User: How can a small helical protein grip a site that mixes greasy side chains, charges of both signs and a glycine-rich loop? The target is octanoyltransferase LipM, and the binder is a 63-residue minibinder.

Target: MEEFRFIDLEVHTAFENMAIDEAITLAMKETKVPPTLRLYRWSPSAVSIGTFQGMKDEVDVDFCQSNGIDFIRRITGGGAVFHDYEGEVTYSIIMPKGHRLAPTDILESYRLLCGGIVKTLEHLGIEGEFKPINDVDVGGKKVSGNAMTRRYGCVLQHGTTLLDLDVNLMFTILKVPQEKISDKMIADVKERVTSIRDILDRDVHISELQEALKRGFSDALDIELIPGKLTDEEKETATRLAEEKYSSFEWNFSR

Starting binder: MREYTREELRKIAENYLYFGSLYKYFAEKYGFKNFPFYSDLYDFYKEAELELLEAVKEFLKSE

Modelled complex:
Amino acid sequence: MEEFRFIDLEVHTAFENMAIDEAITLAMKETKVPPTLRLYRWSPSAVSIGTFQGMKDEVDVDFCQSNGIDFIRRITGGGAVFHDYEGEVTYSIIMPKGHRLAPTDILESYRLLCGGIVKTLEHLGIEGEFKPINDVDVGGKKVSGNAMTRRYGCVLQHGTTLLDLDVNLMFTILKVPQEKISDKMIADVKERVTSIRDILDRDVHISELQEALKRGFSDALDIELIPGKLTDEEKETATRLAEEKYSSFEWNFSR
Amino acid sequence: MREYTREELRKIAENYLYFGSLYKYFAEKYGFKNFPFYSDLYDFYKEAELELLEAVKEFLKSE
Repeated sequence: MEEFRFIDLEVHTAFENMAIDEAITLAMKETKVPPTLRLYRWSPSAVSIGTFQGMKDEVDVDFCQSNGIDFIRRITGGGAVFHDYEGEVTYSIIMPKGHRLAPTDILESYRLLCGGIVKTLEHLGIEGEFKPINDVDVGGKKVSGNAMTRRYGCVLQHGTTLLDLDVNLMFTILKVPQEKISDKMIADVKERVTSIRDILDRDVHISELQEALKRGFSDALDIELIPGKLTDEEKETATRLAEEKYSSFEWNFSR
Repeated sequence: MREYTREELRKIAENYLYFGSLYKYFAEKYGFKNFPFYSDLYDFYKEAELELLEAVKEFLKSE
């Protein structure tokens, strides 16, 4: 069974989380570290946008600044995601290009890696389904969104698993005035997105999702998770990237 | 140095043409940035482009 370095659930800022993912990717490109799976949460809560999006187009920056919500540009593509500290766990998985879990066919690559989330849901007693190209659904409603990049010499995929969903806060971040949020708009979101607490109709603890993620990825990907830490070089790189890139106006507002 | 198989090269080229055509179709039909999956399609196109450029680069090095 192939071994992956496993960095178990940690809480970091948005700037640190994205910097760590890139630091691991850079170390992997130089073959200095093994394939890695990481679990994390975001504190404070944050909005991330894809590398090709415009920050002002997608995010109510004034609201975020006034309410202690961070905002950040990812190096992966895709759309805007709200990372509620209380409402989700994010995974990231990094491996060399050409790895068995990252075939040249991008759709098959997503299917294989998102299988970790499908199996995670199964361990919670939930029947989930991979929905091309990069989602996992339950009953036709999205519970996980995923993004990947190969532009850095490796494959980096990260994604969320929704534990809870605050629809009103989500609409505020997407520039919908709070007083104009309607019952119809809320119903429309609830027809397309769901969460584990909604599905199971109980207060599922973060630790249950954390343990399910560990088992789900291990089983689905046929890998052994070996507890590990960032190397000193990775930590130094992550600190520099967080301070000089991911927290900078230039990077976040480059579009 | 790693050589791409014919099947790998075919898939790389197919992905580039597919996602490029799909992105262009939606951008022409709805206008740039006027459809909800714009950033995903653009990302898929750019990732496919990267794979193609890397394959060409490796081919030229093997000549």

Advisor: It has to match shape and polarity together. All structures and binding changes here are predicted, not measured. Each design mutates the reference, the best binder so far.

User: The starting binder has no reliable pose, so its contacts are unknown. Does D43S, in helix 2, impair binding?

Advisor: No, it improves predicted binding and becomes the reference. S43 rests against target F52 and G77 and hydrogen-bonds to the G78 backbone. A small, neutral hydroxyl probably suits this loop better than a carboxylate.

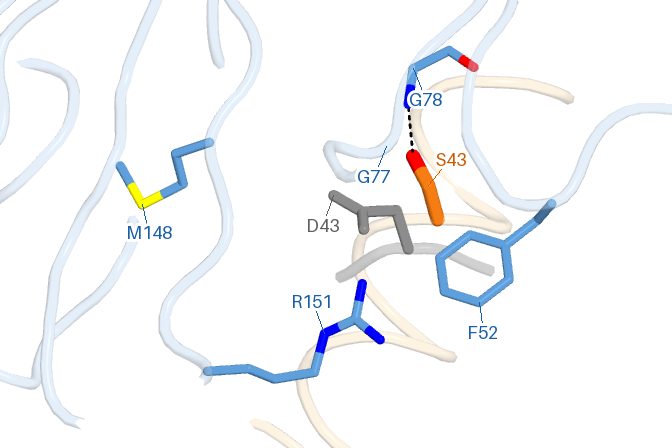
D43S near target F52, G77 and G78, with the old side chain gray, the new orange and target residues blue. Each close-up shows one of several predicted models, with close polar atoms joined by dashes; the discussion ignores those that don't recur across predictions.

User: Loop residue F35 makes no lasting contact, while S39 in helix 2 hydrogen-bonds to target Q53. Would F35Y with S39D be preferred?

Advisor: Yes, it is predicted to bind better, and both mutations stay. D39 keeps that bond and fits against target Q53, G78 and G79, despite the target's negative E58 nearby. Y35 remains unengaged, so D39 is the likelier contributor, though neither is tested alone.

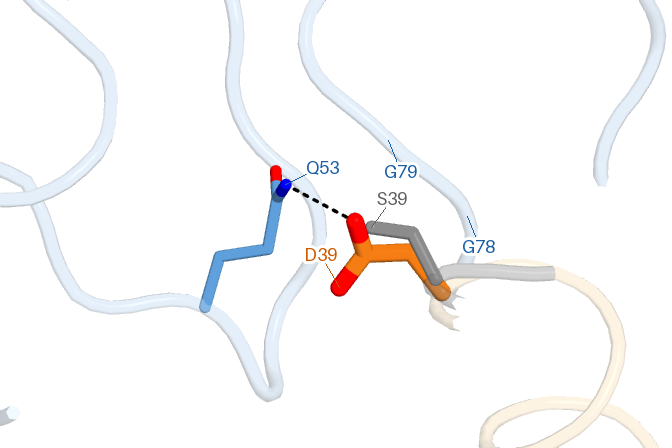
S39D beside target Q53, G78 and G79.

User: F19 in helix 1 touches target I106 and I133. E47 in helix 2 hydrogen-bonds to target T149 and the R150 backbone, and salt-bridges R151. Does F19E with E47N undermine the reference?

Advisor: Yes, severely in the prediction, and no reliable pose remains. Putting charge against isoleucines, losing the salt bridge, or both could be responsible.

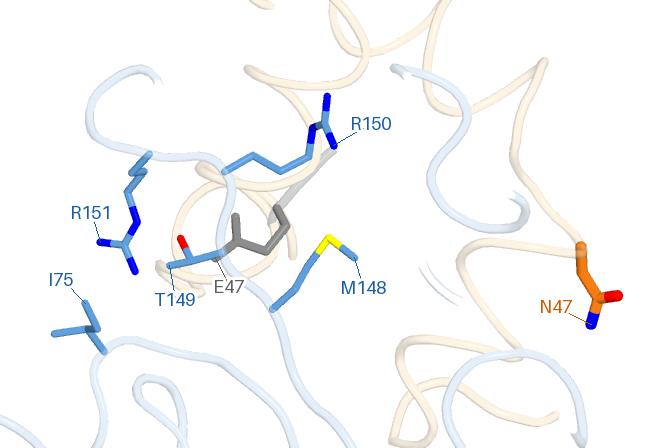
E47N, laid onto the earlier pose, near target T149, R150 and R151.

User: E8 in helix 1 grazes target T104. How does E8S rank when paired with F19S, at that isoleucine patch?

Advisor: Far below the reference in predicted binding, with no dependable pose. Both designs that make position 19 polar fare badly, suggesting it needs a hydrophobe, though neither isolates it.

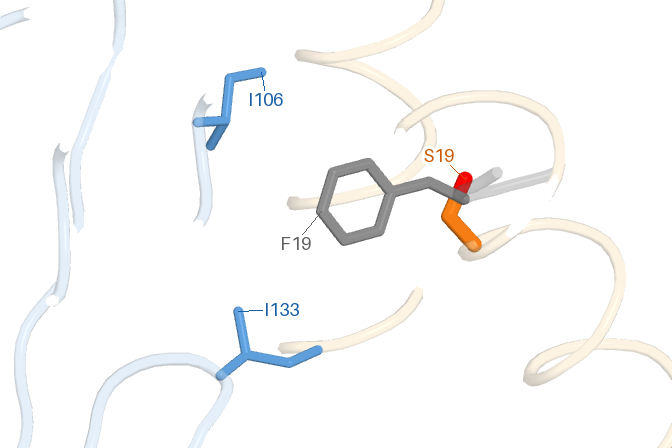
F19S beside target I106 and I133.

User: K46 in helix 2 lies against target F52. Does K46W weaken binding?

Advisor: Yes, it is predicted to. W46 reaches target F52 and R151, but binder S43 loses its packing with F52, and binder E51 with target R150. The bulky ring may displace its neighbors.

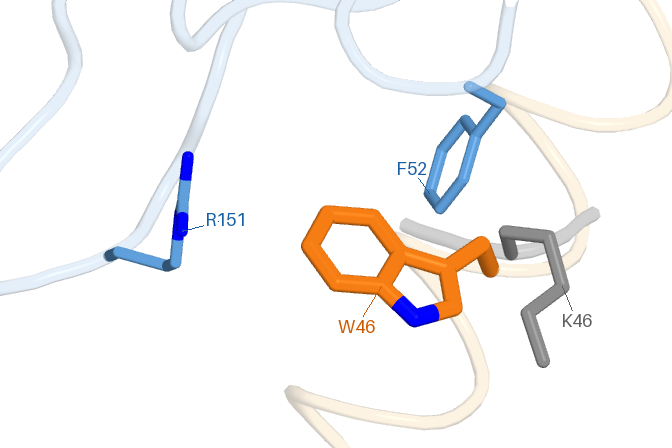
K46W beside target F52 and R151.

User: F44 in helix 2 contacts target Y110, I133 and N134, while E47 holds target T149 through R151. Does F44H with E47G impair binding?

Advisor: No, predicted binding is left about intact, and the reference stays. H44 hydrogen-bonds to target Y110, while G47 gives up the glutamate's bonds. Either those are dispensable, or gains such as binder N15 bonding to the target's I106 backbone compensate.

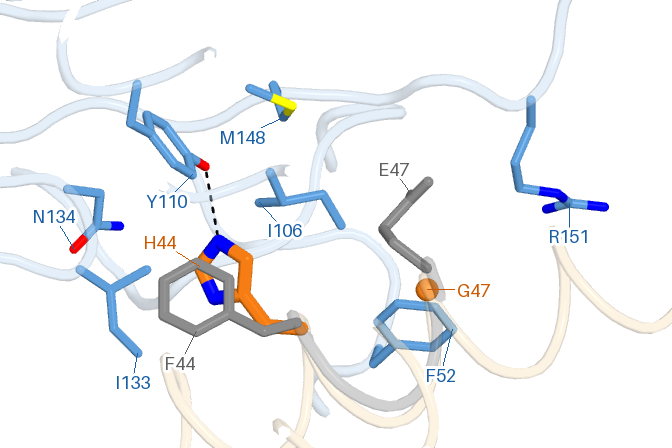
F44H and E47G among target F52, Y110, I133 and R151.

User: Y42 in helix 2 leans on target F52. Would Y42Q be preferred?

Advisor: No, the reference is expected to bind better. Q42 only brushes target F52, and binder S43 loses contact with it. An aromatic ring probably covers that phenylalanine better than an amide.

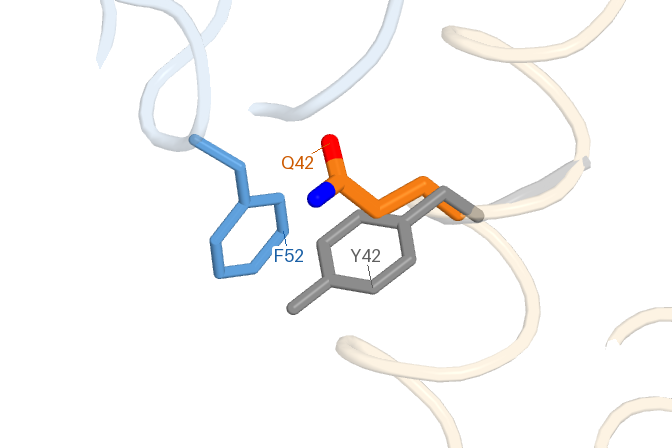
Y42Q beside target F52.

User: Does K46E with E47D undermine what the reference does at target F52 and T149 through R151?

Advisor: Yes, predicted binding falls sharply. E46 still meets target F52, but the shorter D47 only skims target M148 and T149. Since the G47 design tolerates losing the same bonds, an unpaired carboxylate or the charge reversal at 46 may be the cost.

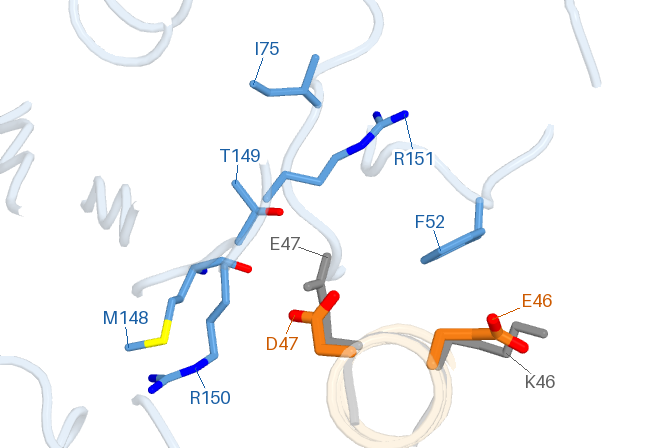
K46E and E47D near target F52, M148, T149 and R151.

User: Loop residue F37 has no steady partner. How does F37K rank?

Advisor: Above the reference in predicted binding, so it carries forward. K37 hydrogen-bonds to target N134 and salt-bridges D135, apparently putting an idle position to work.

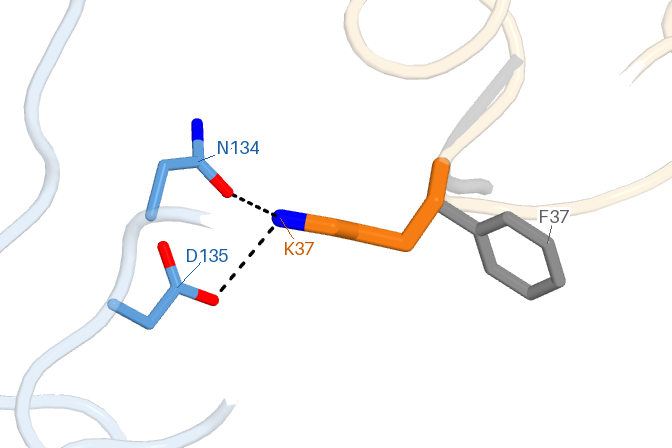
F37K beside target N134 and D135.

User: L50 in helix 2 lightly touches target F52 and R151. Does L50E weaken binding?

Advisor: No, modelled binding looks unaffected, and L50 stays. E50 forms a salt bridge with target R151, which perhaps only repays the cost of shedding water.

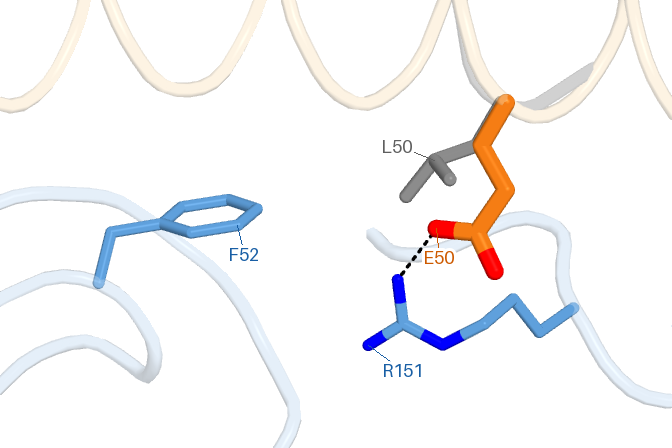
L50E beside target F52 and R151.

User: In helix 2, D39 bonds to target Q53, A48 grazes target I106, and E51 salt-bridges target K97 and R150. Do D39L, A48S and E51D together impair binding?

Advisor: Yes, predicted binding is greatly impaired, leaving no trustworthy pose. Leucine cannot supply the hydrogen bond, and aspartate may fall short of the positive charges, but the three effects cannot be separated.

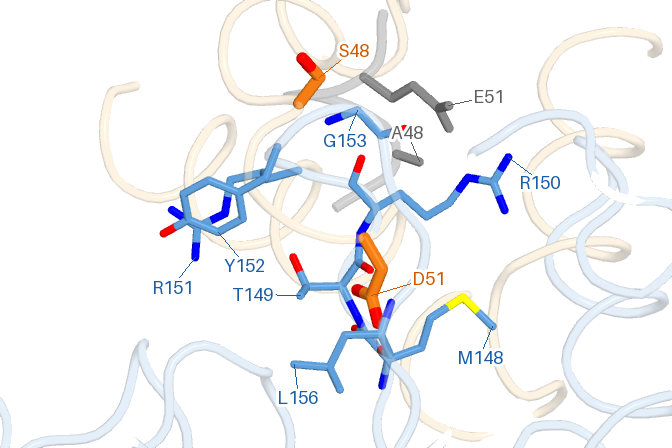
E51D and A48S, laid onto the earlier pose, near target M148, R150 and R151.

User: K37 engages target N134 and D135, while D39 and S43 line the target's Q53 and glycine loop. Would reverting them with K37F, D39S and S43D be preferred?

Advisor: No, the reference is predicted to bind far better, and the variant has no clear pose. Only F35Y distinguishes it from the start, so that mutation alone seems insufficient.

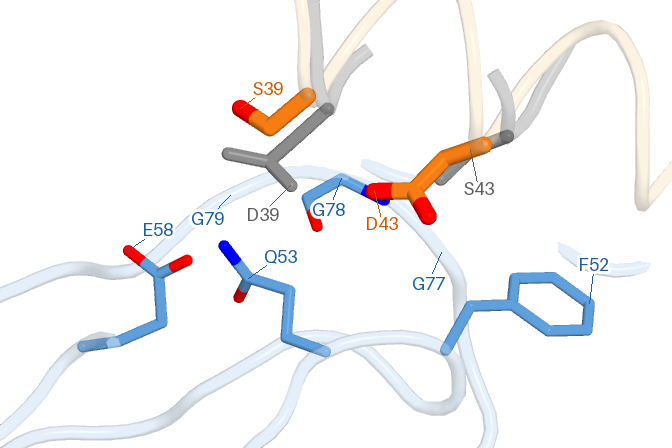
S43D and D39S near target F52, Q53 and G77 through G79.

User: K11 in helix 1 touches target T104 and salt-bridges D105. The binder's own E58, in helix 2, has no stable contact. Does K11T with E58S undermine the reference?

Advisor: No, it builds on it in the prediction, and both are kept. T11 packs against target T104 and D105 without the salt bridge, and binder L50 settles against target R151. These contacts do not clearly explain the gain.

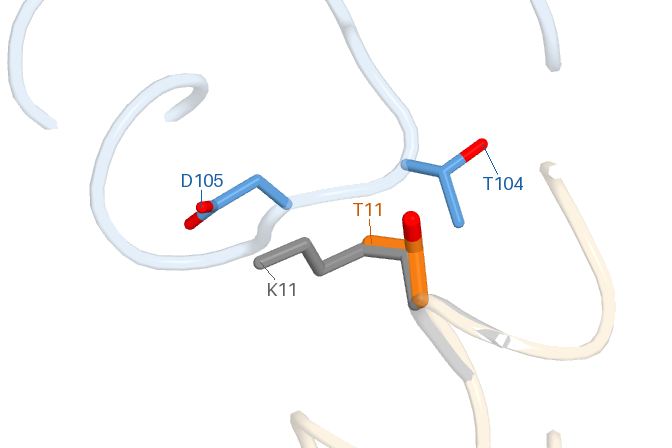
K11T beside target T104 and D105.

User: E63, at the binder's tail, makes no persistent contact. How does E63Q rank?

Advisor: Level with the reference in predicted binding, so it is not adopted. Q63 is equally unengaged, which probably explains why the charge matters little.

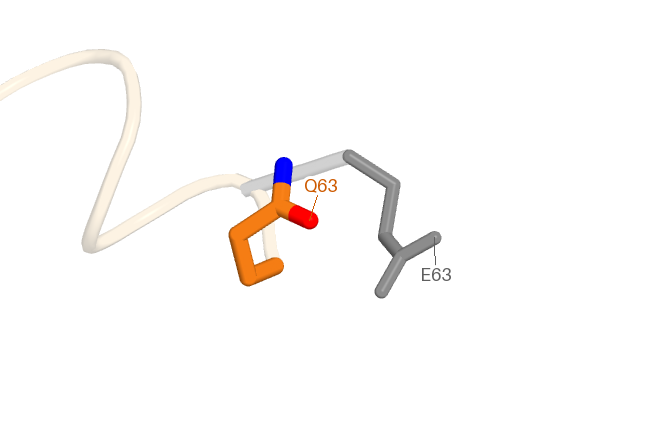
E63Q, with no target residue close enough to draw.

User: D40 in helix 2 hydrogen-bonds to target N134, and L50 rests on target R151. Does D40L with L50Y weaken binding?

Advisor: Yes, by a large predicted margin. Both new residues touch the same partners, but the hydrogen bond disappears, as do those from binder Y4 and N15 to target K97 and I106. Lost polarity or added bulk may shift the binder.

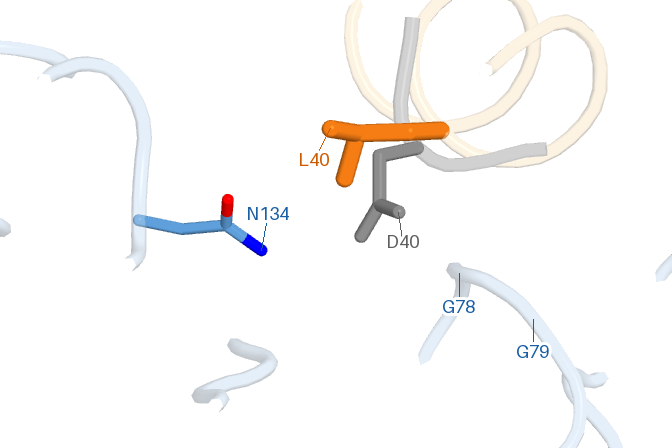
D40L near target G78, G79 and N134.

User: D39 sits against target Q53, G78 and G79, and F44 against target Y110, I133 and N134. Does D39N with F44Y impair binding?

Advisor: Yes, computed binding is badly impaired. N39 disengages, and Y44 hydrogen-bonds to target N134 while binder K37 and D40 stop doing so. Position 39 may need its carboxylate, or the new hydroxyl may disrupt that network.

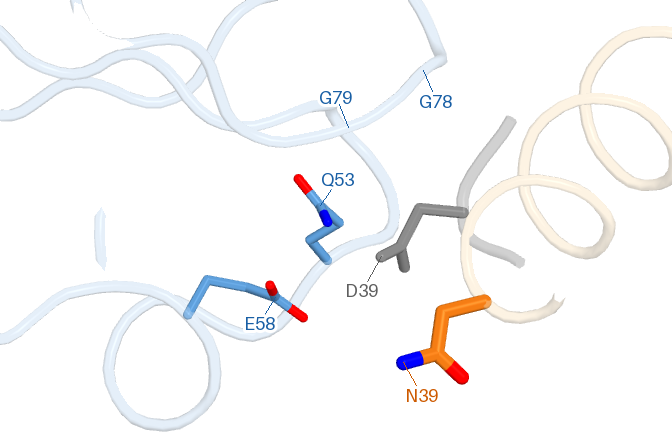
D39N near target Q53, E58, G78 and G79.

User: Loop residue R2 touches target K97, I12 in helix 1 touches target T104, and F44 still meets target Y110, I133 and N134. Would R2Y, I12A and F44T together be preferred?

Advisor: Yes, this design is predicted to bind better and becomes the reference. Y2 lies on target K97 and G98, A12 grazes target T104, and T44 meets target I106 and I133. Binder D40 and L41 gain packing with target N134 and I133, respectively. Smaller side chains may let the helices settle closer, though no single mutation can be credited.

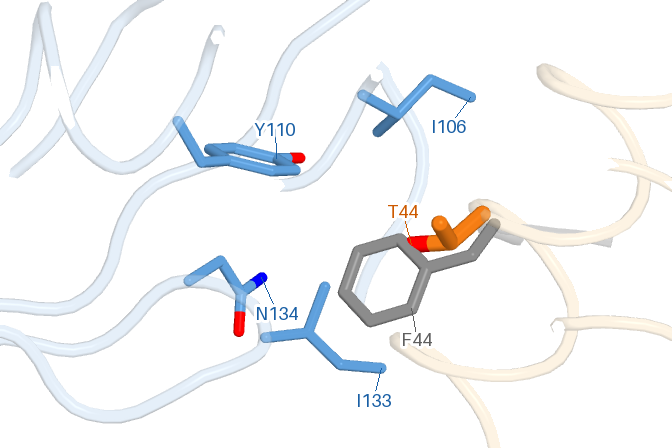
F44T among target I106, Y110, I133 and N134.

User: Which design is best overall?

Advisor: That one, with a confidently modelled interface and far better predicted binding than the start. It carries R2Y, K11T, I12A, F35Y, F37K, S39D, D43S, F44T and E58S.

Final binder: MYEYTREELRTAAENYLYFGSLYKYFAEKYGFKNYPKYDDLYSTYKEAELELLEAVKSFLKSE

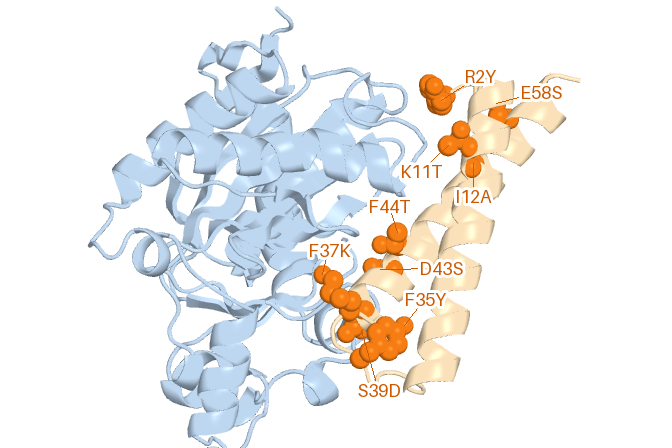
The final complex, with the target pale blue, the binder pale orange and side chains that differ from the start as orange spheres.

User: What does this target want from a binder?

Advisor: The predictions most clearly favor a small hydroxyl at binder position 43 for the glycine loop, lysine at 37 for target N134 and D135, and aromatic Y42 with slender K46 against target F52. Combined mutations suggest aspartates at 39 and 40 for target Q53 and N134, a hydrophobe at 19 near target I133, and room for compact threonines at 11 and 44. Binder E47 and E51 complement the target's K97, R150 and R151, although E47 is replaceable in one combination.

The predictions disfavor aspartate at 43, glutamine at 42 and tryptophan at 46, and, less certainly, polar residues at 19 or replacing the aspartates at 39 and 40. An added salt bridge does not by itself guarantee better predicted binding.